Antibody Fv designs against a Salinivibrio GST N-terminal domain protein

A phenylalanine near the start of a helix, directly after a cysteine and a proline, is the most distinctive residue of this site on a GST N-terminal domain-containing protein from Salinivibrio. Nearby are a lysine on the same helix and a methionine and a glutamate on neighboring loops. All structures and binding effects here are predicted by computation, and none has been measured.

Target sequence: MNSHIWRHLKIRPDDPEGNIMADLNGLSLYHKEHCPFCHKVRAVMTELKLDIPLVDMNANAEEWQRLQTEGGKGMVPCLRIDQGGETQWMYESDDIIEYLRDNFA

Starting Fv: VH: EVQLVQSGAEVKKPGSSVKVSCKASGGSSSIDVLSWVRQAPGQGLEWMGVIDTILDTTNYAQKFQGRVTITADESTSTAYMELSSLRSEDTAVYYCARLSDHGYAFGSWGQGTLVTVSS VL: NFMLTQPHSVSESPGKTVTISCTRSSGSIESNSLQWYQQRPGSAPTTVIYEGTYRPSGVPDRFSGSIDSSSNSASLTISGLKTEDEADYYCQSSDVIKGYSVFGGGTKLTVL

The two are predicted to dock like this:
């Protein structure tokens, strides 16, 4: 099976029994309330019915510092992806939206 | 990656109005957040206002409040700026500038539209 | 509203370093982001620094930006000056809550 078929079925090769919704435990969105690009991502989360935790940069100075140092840029939106003991930091609202649609739509 | 193409140069009489268009193409082709910035001959950049199609808001610089109207049509990926009650000091190159995800920077600029107001 | 103040002009010889300042009159420069644009004659502006310190892809590393929160100011530094750096330079900042932007008055850089 090629990757195109997996995307179509919304079933990952390593979890054919559909435990894909449990993977939300590894996701969080670093955001600011008034940022239009953050709103764009949150709107897609609502459309896809994804309850991904929001980390507000205006309310969480420690997490703002973590975004800058571990993520590499103090910019929002950024999707934090914790998987397999590793953390990926995905910037750019359109890339985040593509990721969400590819994995959860 | 998003490209902005503006309408052509215009010559206007004092007291009239001008409407400049800015079409987005390439990439997502979305307007998103787009500002209008003008530059009179030999002068600096002057921010005029913004349309935010994501949050559905507009904001205008105080200097242009009441004379400028910024709109967008997402179905054609086109933004518009209309400036009314034109005077000779409105002679300028008018740019559209699209906000990027990169920290509120204007990541794409149109080529500019020269508007000449002459009696 | 706030203002951004830049020197009107600066000049320096090829190979040297120049620094262009930008001071924000009110509201924190650090909280509201700060950008630098280069504009060559007859062309639209292009971004050389965003968010105070970051370079877009394709901008040489001899361009650098810094923020001084104590003076509420930013600096654009260009080292190893080349004749092609001769241009107008603008800083730009925003009021991110009220949703408007301001440009500095611009600085003409002459390379002699």
């Amino acid at each position: 099976m090629n990757s195109h078929i997996w995307r179509h079925l919304k079933i990952r090769p390593d979890d054919p029994e559909g435990n894909i919704m449990a993977d939300l435990n590894g996701l969080s969105l670093y955001h600011k309330e008034h940022c239009p690009f953050c709103h764009k991502v949150r709107a897609v989360m609502t459309e896809l019915k994804l309850d991904i935790p929001l980390v507000d940069m205006n309310a969480n100075a420690e997490e703002w510092q973590r975004l800058q140092t571990e993520g590499g840029k103090g910019m929002v939106p950024c999707l934090r992806i914790d998987q397999g003991g590793e953390t990926q930091w995905m910037y750019e609202s359109d890339d985040i939206i593509e990721y969400l649609r590819d994995n959860f739509a | 990656e998003v490209q902005l193409v503006q309408s052509g140069a215009e010559v206007k009489k004092p007291g009239s109005s001008v409407k400049v268009s800015c079409k987005a193409s390439g990439g997502s082709s979305s307007i998103d957040v787009l500002s209008w910035v003008r530059q009179a001959p030999g002068q600096g950049l002057e921010w005029m206002g913004v349309i935010d199609t994501i949050l559905d808001t507009t904001n205008y610089a105080q200097k242009f409040q009441g004379r400028v109207t910024i709109t967008a049509d997402e179905s054609t990926s086109t933004a518009y700026m209309e400036l009314s009650s034109l005077r000779s000091e409105d002679t300028a190159v008018y740019y559209c500038a699209r906000l990027s995800d990169h920290g509120y920077a204007f990541g794409s600029w149109g080529q500019g539209t020269l508007v000449t107001v002459s009696s | 509203n706030f203002m951004l103040t830049q020197p009107h002009s600066v000049s320096e010889s090829p190979g040297k370093t120049v620094t262009i300042s930008c001071t924000r009159s009110s509201g924190s420069i650090e909280s509201n982001s700060l950008q630098w644009y280069q504009q060559r004659p007859g062309s639209a502006p292009t971004t050389v620094i965003y968010e105070g310190t970051y370079r877009p892809s394709g901008v040489p590393d001899r361009f650098s930006g810094s923020i001084d929160s104590s003076s509420n100011s930013a600096s654009l530094t260009i080292s190893g000056l080349k004749t092609e750096d001769e241009a107008d330079y603008y800083c730009q900042s925003s009021d991110v809550i009220k949703g408007y932007s301001v440009f500095g008055g611009g600085t003409k850089l002459t390379v002699l």

Binder residues are marked HC for the heavy chain or LC for the light chain, and unmarked residues belong to the target. Numbering runs sequentially along each chain. Each design is made from the best one so far, called the baseline, and compared with it.

At the start, HC D32, HC V33, HC I54, HC L55 and HC L99 gather around the helix carrying P36, F37, H39 and K40. The third heavy-chain binding loop, CDR-H3, also reaches E92 and S93, while the light chain meets K73 and M75.

The first design is HC L55F + LC Y54Q. The leucine, in CDR-H2, rests against P36 and H39, and the tyrosine, in CDR-L2, lies against K73. With these edits in place, predicted binding falls. HC F55 keeps the leucine's partners, but LC Q54 leaves K73 and only grazes Q68 and G74, and HC H102 loses its packing with E92. Removing an aromatic ring from the long lysine side chain is a plausible cost, though the edits are not tested separately.

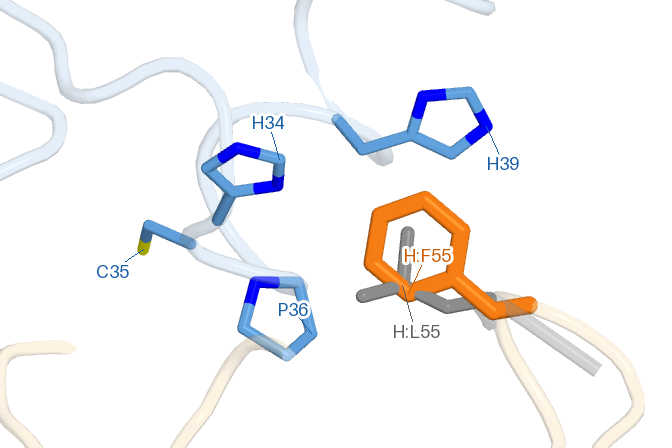
HC L55F beside H34, C35, P36 and H39, with the old side chain in gray, the new one in orange and target residues in blue. Only one of the repeated predictions is pictured each time, with dashes for its possible hydrogen bonds; the text follows the consensus of the predictions, so the two can differ.

In HC D52V + HC H102S, the original aspartate skims P36, and the histidine both presses against E92 and hydrogen bonds to it. The pair likely makes the Fv a looser binder than the baseline. HC V52 settles onto P36 and HC V33 gains F37, while HC S102 keeps a hydrogen bond to E92 without the packing. This suggests that a hydrogen bond alone does not replace the surface a ring covers.

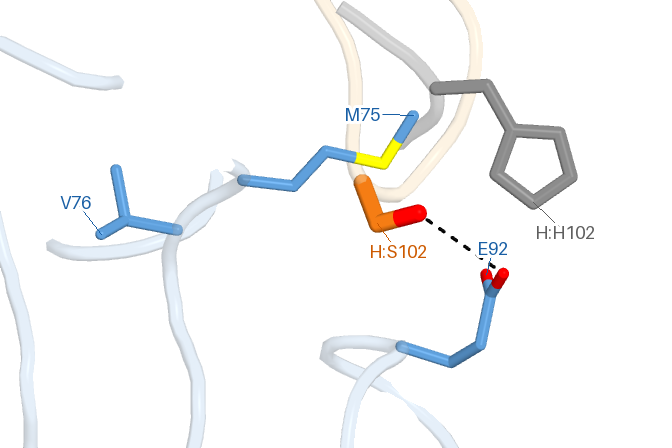
HC H102S with M75, V76 and E92.

HC L99I + HC D101Y + HC Y104F alters CDR-H3. The leucine contacts F37, and the tyrosine lightly brushes C35 and P36. The aspartate fits against F37, E92 and S93, hydrogen bonding to both the backbone and side chain of S93. Against the target, this variant is predicted to perform far worse than the baseline. It cannot be placed reliably, so its contacts are unknown. One possible cause is that a bulky tyrosine cannot reproduce the small carboxylate's bonds to S93.

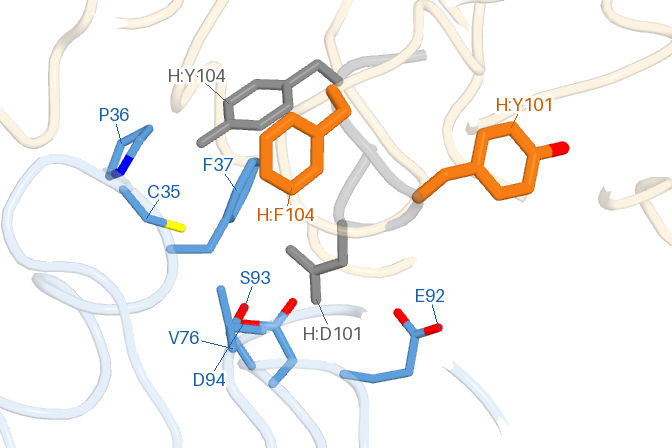
HC D101Y + HC Y104F, laid onto the earlier design's pose, near C35, P36, F37, E92 and S93.

HC L55T + LC Y50I replaces the leucine on P36 and H39 and a framework tyrosine on M75. These edits have a roughly neutral influence on modelled binding, and the baseline stays. HC T55 holds only H39 and LC I50 scarcely reaches M75, but HC Y104 gains a hydrogen bond to the C35 backbone, which may offset the lost packing.

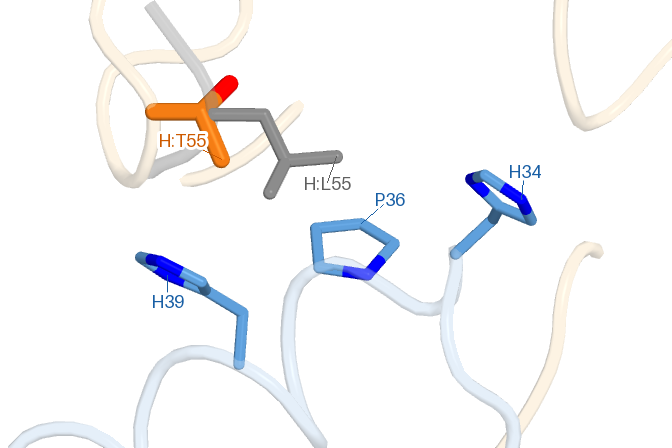
HC L55T with H34, P36 and H39.

Next comes HC D32F + HC L55V + HC S100Y. The aspartate, in CDR-H1, touches F37 and forms a salt bridge with K40, the leucine covers P36 and H39, and the serine grazes F37. With all three edits in place, computed binding drops. HC F32 lies against F37 and K40 but has no charge to pair with the lysine, HC V55 loses P36, and HC Y100 still only grazes F37. HC V33 gains F37, while HC D101 loses its bond to the S93 backbone. The added nonpolar contact apparently does not repay these losses.

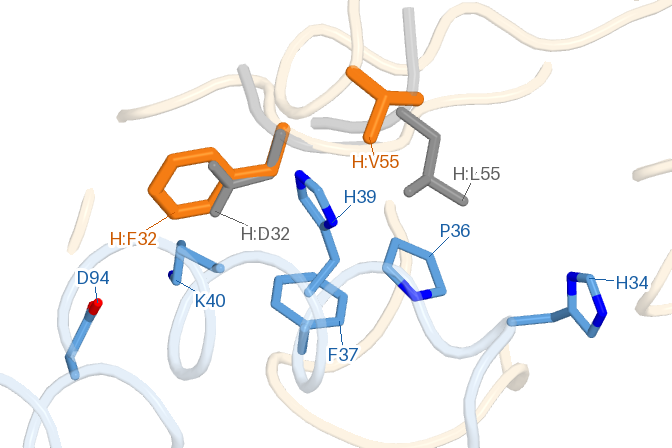
HC D32F + HC L55V with P36, F37, H39 and K40.

HC D32G + HC L99I + LC E30G changes the aspartate paired with K40, the leucine on F37 and a CDR-L1 glutamate with no lasting target contact. The result is likely a much looser binder than the baseline, and no dependable bound arrangement emerges. Glycine at HC 32 cannot make the salt bridge and may loosen its loop, so it is a reasonable suspect, though not an isolated one.

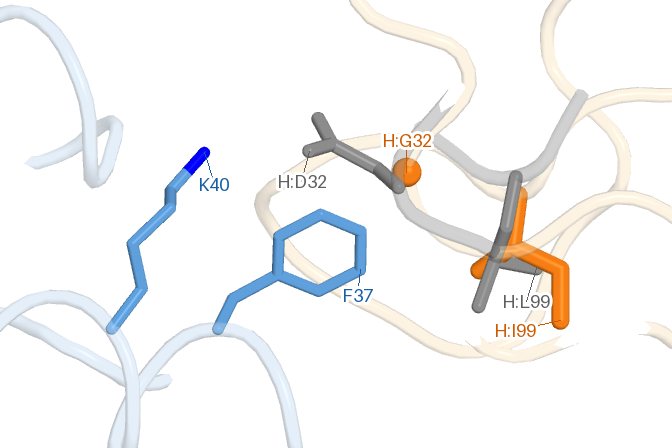
HC D32G + HC L99I with F37 and K40.

HC L55F + HC H102P + LC Y100I replaces the leucine on P36 and H39, the histidine bonded to E92, and a CDR-L3 tyrosine without a steady partner on the target. This variant is predicted to perform better and becomes the baseline. HC F55 now spans H34, C35, P36 and H39, a wider reach than it had in the first design. HC P102 gives up the hydrogen bond and nestles against M75 and E92, while LC I100 makes no regular contact. Broader aromatic coverage and a proline-stiffened CDR-H3 may both contribute, but the gain belongs to the three edits together.

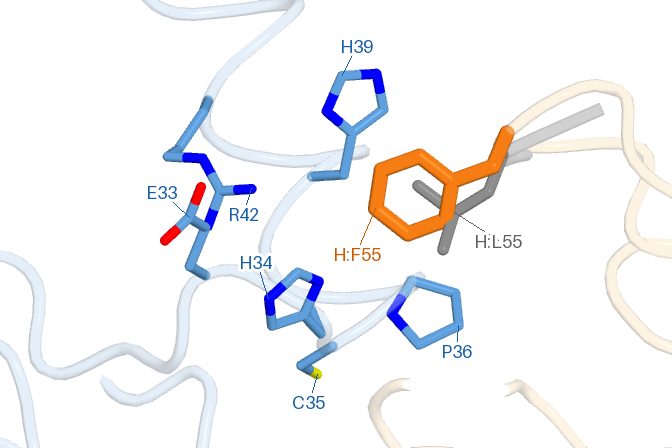
HC L55F with E33, H34, C35, P36, H39 and R42.

HC D32M + HC P102V + HC G103W changes the salt-bridging aspartate, the new proline on M75 and E92, and a glycine that just reaches V76. These edits strongly disfavor predicted binding. HC M32 keeps F37 but loses K40, HC V102 keeps only M75, and HC W103 meets C35. HC D101 also loses its packing with E92 and S93 and its bond to the S93 side chain. Tryptophan in place of glycine may push the loop out of position, compounding the loss of the salt bridge.

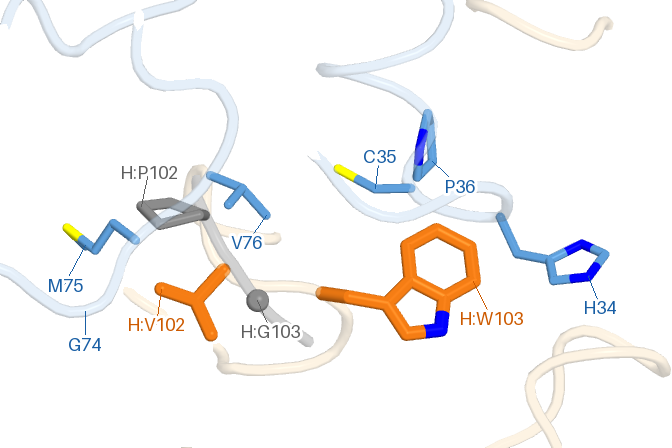
HC P102V + HC G103W, with the old binder laid onto the new pose, near C35, M75 and V76.

HC P102S + HC Y104F exchanges the same proline and the tyrosine that brushes C35. With this pair in place, expected binding declines. HC S102 touches M75 and hydrogen bonds to the backbone and side chain of E92, and HC F104 sits against C35 and P36. However, LC E51 loses M75, and HC D101 comes close to the like-charged D94. That repulsion and a more flexible loop may outweigh the new bonds.

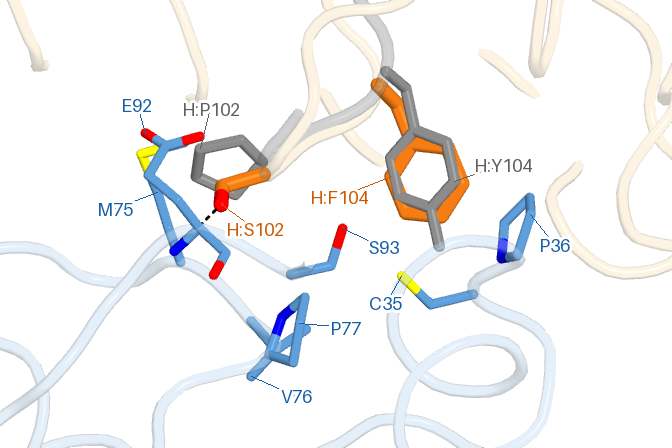
HC P102S + HC Y104F with C35, P36, M75 and E92.

HC V33W + HC D101R puts large side chains in place of the valine on P36 and the aspartate bonded to S93. If these edits are introduced, binding is predicted to weaken sharply. The binder's position is too uncertain to assign contacts. Arginine might seem suited to the acidic E92 and D94, but it cannot accept hydrogen bonds as aspartate does, and the tryptophan may also crowd P36.

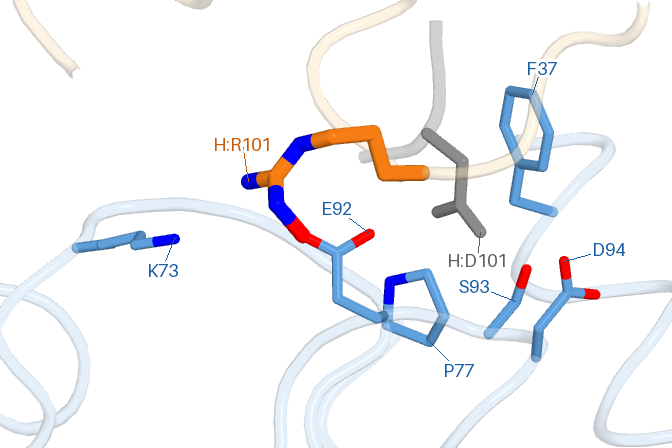
HC D101R with F37, E92, S93 and D94.

In HC G103V + LC V96N, both original residues make only faint contact, the glycine with V76 and the CDR-L3 valine with H34. The modelled variant performs worse than the baseline. The new side chains merely brush M75 and H34, respectively. Elsewhere, HC D32 loses its salt bridge to K40, HC D101 its packing with E92, and LC E51 its contact with M75. As with the earlier tryptophan, a side chain at HC 103 may disturb a loop shape that glycine allows.

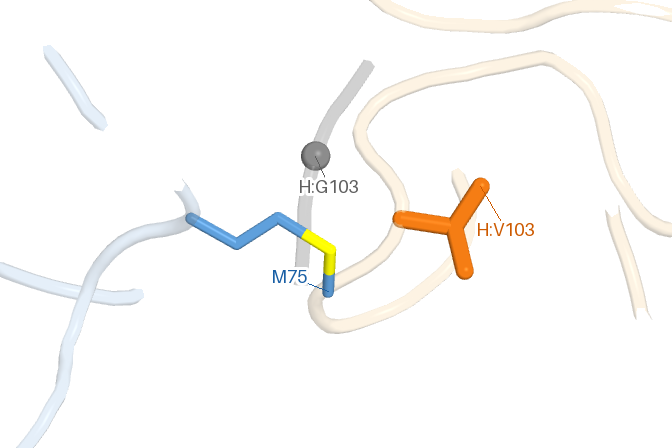
HC G103V with M75.

HC L99I + HC A105R edits the leucine on F37 and a CDR-H3 alanine with no consistent target contact. The pair favors computed binding and is carried into the baseline. HC I99 stays on F37, HC R105 finds no steady partner on the target, and HC Y104 gains P36. HC D101 no longer has its charge close to that of E92, although HC R98 approaches the like-charged K40 and LC Y54 loses a hydrogen bond to the G74 backbone. A small resettling of CDR-H3 may explain the gain. The result also suggests that the earlier large losses involving HC L99I owed more to its companion edits.

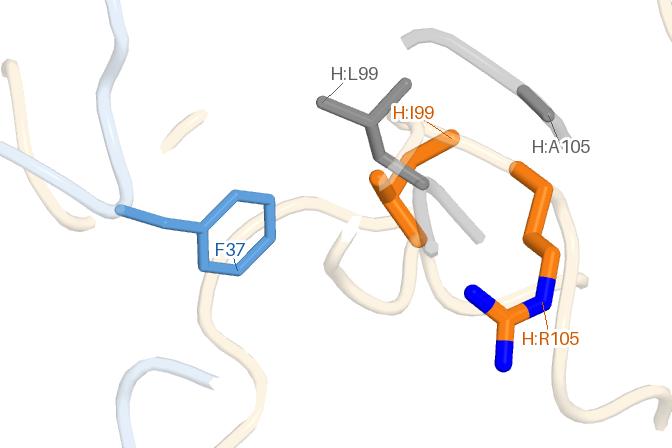
HC L99I + HC A105R with F37.

HC D101G + LC Y54F removes the aspartate side chain that meets F37, E92 and S93, and the hydroxyl of the tyrosine on K73 and M75. With these edits in place, predicted binding falls steeply. The binder shifts on the target, and HC G101 only skims F37 and E92, with no bonds to S93. LC F54 keeps M75 alone, and LC I97 loses its contact with H34. Tyrosine, arginine and glycine at HC 101 all accompany large losses, which points to the aspartate as an anchor, although it is never changed alone.

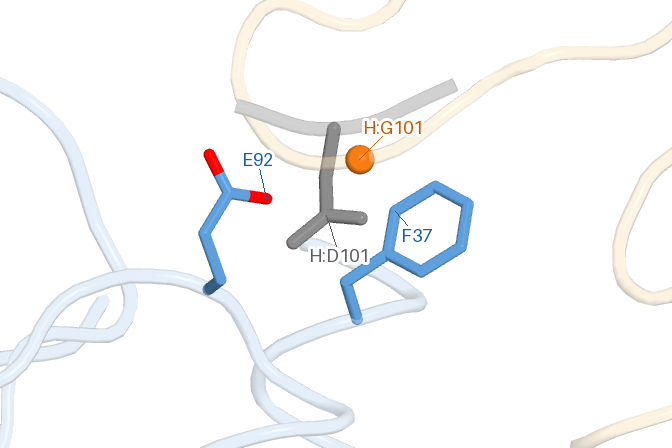
HC D101G, with the old binder laid onto the new pose, near F37 and E92.

HC I99V + HC S100I changes an isoleucine in firm contact with F37 and a serine at the edge of that residue. The Fv is likely neither tighter nor looser, and the baseline is kept. HC V99 still meets F37, HC I100 remains marginal, and LC I97 loses H34. A smaller branched aliphatic side chain seems sufficient at HC 99, at least beside this larger neighbor.

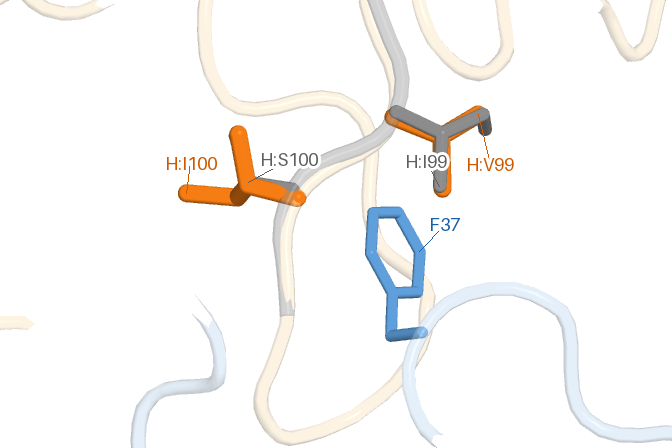
HC I99V + HC S100I with F37.

HC D52G + HC I54Q alters CDR-H2, where the aspartate grazes P36 and the isoleucine lies across P36, F37, H39 and K40. If both edits are introduced, binding is expected to weaken greatly. No trustworthy placement of the binder results. Polar glutamine is probably a poor substitute for a nonpolar side chain so central to the helix face, and the glycine may also unsettle the loop.

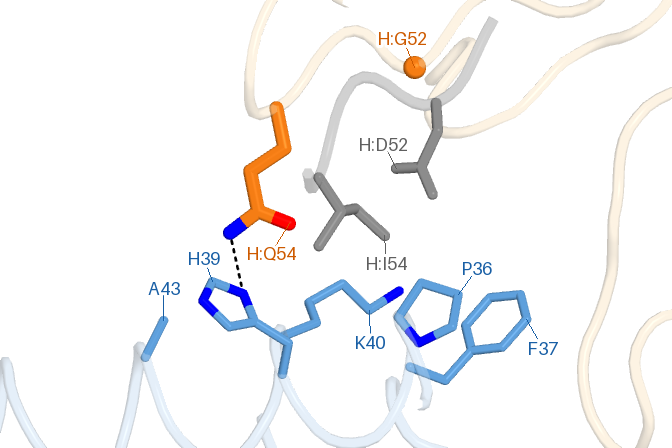
HC I54Q + HC D52G with P36, F37, H39, K40 and A43.

LC E30G + LC G99N changes residues in CDR-L1 and CDR-L3, neither in steady contact with the target. The variant is predicted to outperform the baseline and replaces it. The new residues make no lasting contact either, so the contacts do not explain this gain.

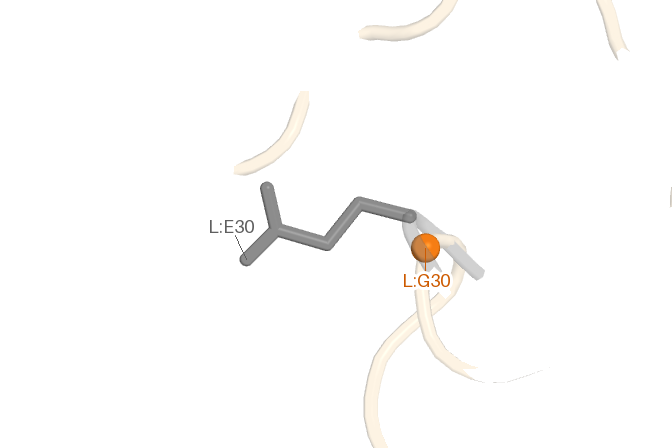
LC E30G, with no target residue close enough to be drawn.

HC F55L + HC P102S replaces the phenylalanine spanning H34, C35, P36 and H39, and the proline that now rests on E92. These edits disfavor modelled binding and are not kept. HC L55 covers only P36 and H39, and HC S102 trades packing for a hydrogen bond to E92. HC V33 gains F37, but the charge of HC D101 again sits close to E92. Reduced coverage and a less constrained loop are plausible causes, consistent with the losses in the other designs with serine at HC 102.

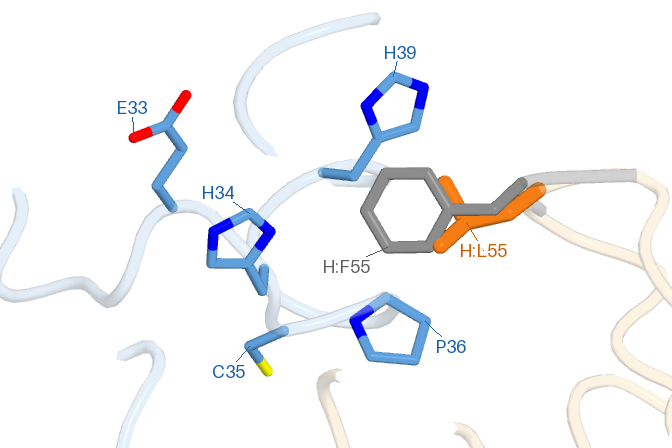
HC F55L with E33, H34, C35, P36 and H39.

The best design overall carries HC L55F + HC L99I + HC H102P + HC A105R + LC E30G + LC G99N + LC Y100I. It is predicted to bind far better than the starting Fv, and its interface is modelled with confidence.

Final Fv: VH: EVQLVQSGAEVKKPGSSVKVSCKASGGSSSIDVLSWVRQAPGQGLEWMGVIDTIFDTTNYAQKFQGRVTITADESTSTAYMELSSLRSEDTAVYYCARISDPGYRFGSWGQGTLVTVSS VL: NFMLTQPHSVSESPGKTVTISCTRSSGSIGSNSLQWYQQRPGSAPTTVIYEGTYRPSGVPDRFSGSIDSSSNSASLTISGLKTEDEADYYCQSSDVIKNISVFGGGTKLTVL

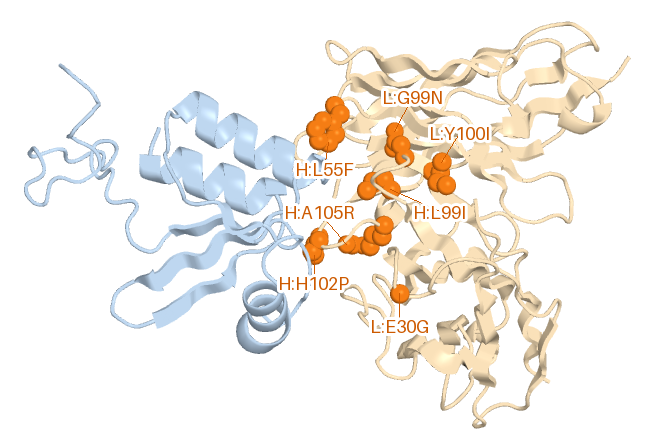
The whole final complex, with the target in pale blue, the binder in pale orange and the side chains that differ from the start as orange spheres.

The predictions favor a binder that covers P36 and F37 with nonpolar side chains and places aspartates at K40 and S93. The cover comes from valine at HC 33, isoleucine at HC 54, an aromatic ring at HC 55 that extends to H34 and C35, a branched aliphatic residue at HC 99, and tyrosine at HC 104. HC D32 supplies the salt bridge to K40, and HC D101 the hydrogen bonds to S93. Proline at HC 102 and glycine at HC 103 appear to hold CDR-H3 in a suitable shape. On the light chain, LC Y50, LC E51 and LC Y54 surround M75, with LC Y54 also reaching K73, and LC I97 meets H34.

Because every design combines edits, these preferences are inferences. The predictions argue against replacing either anchoring aspartate, putting a polar residue at HC 54, adding bulk at HC 33 or HC 103, or exchanging the proline at HC 102 for serine, even though serine offers hydrogen bonding to E92.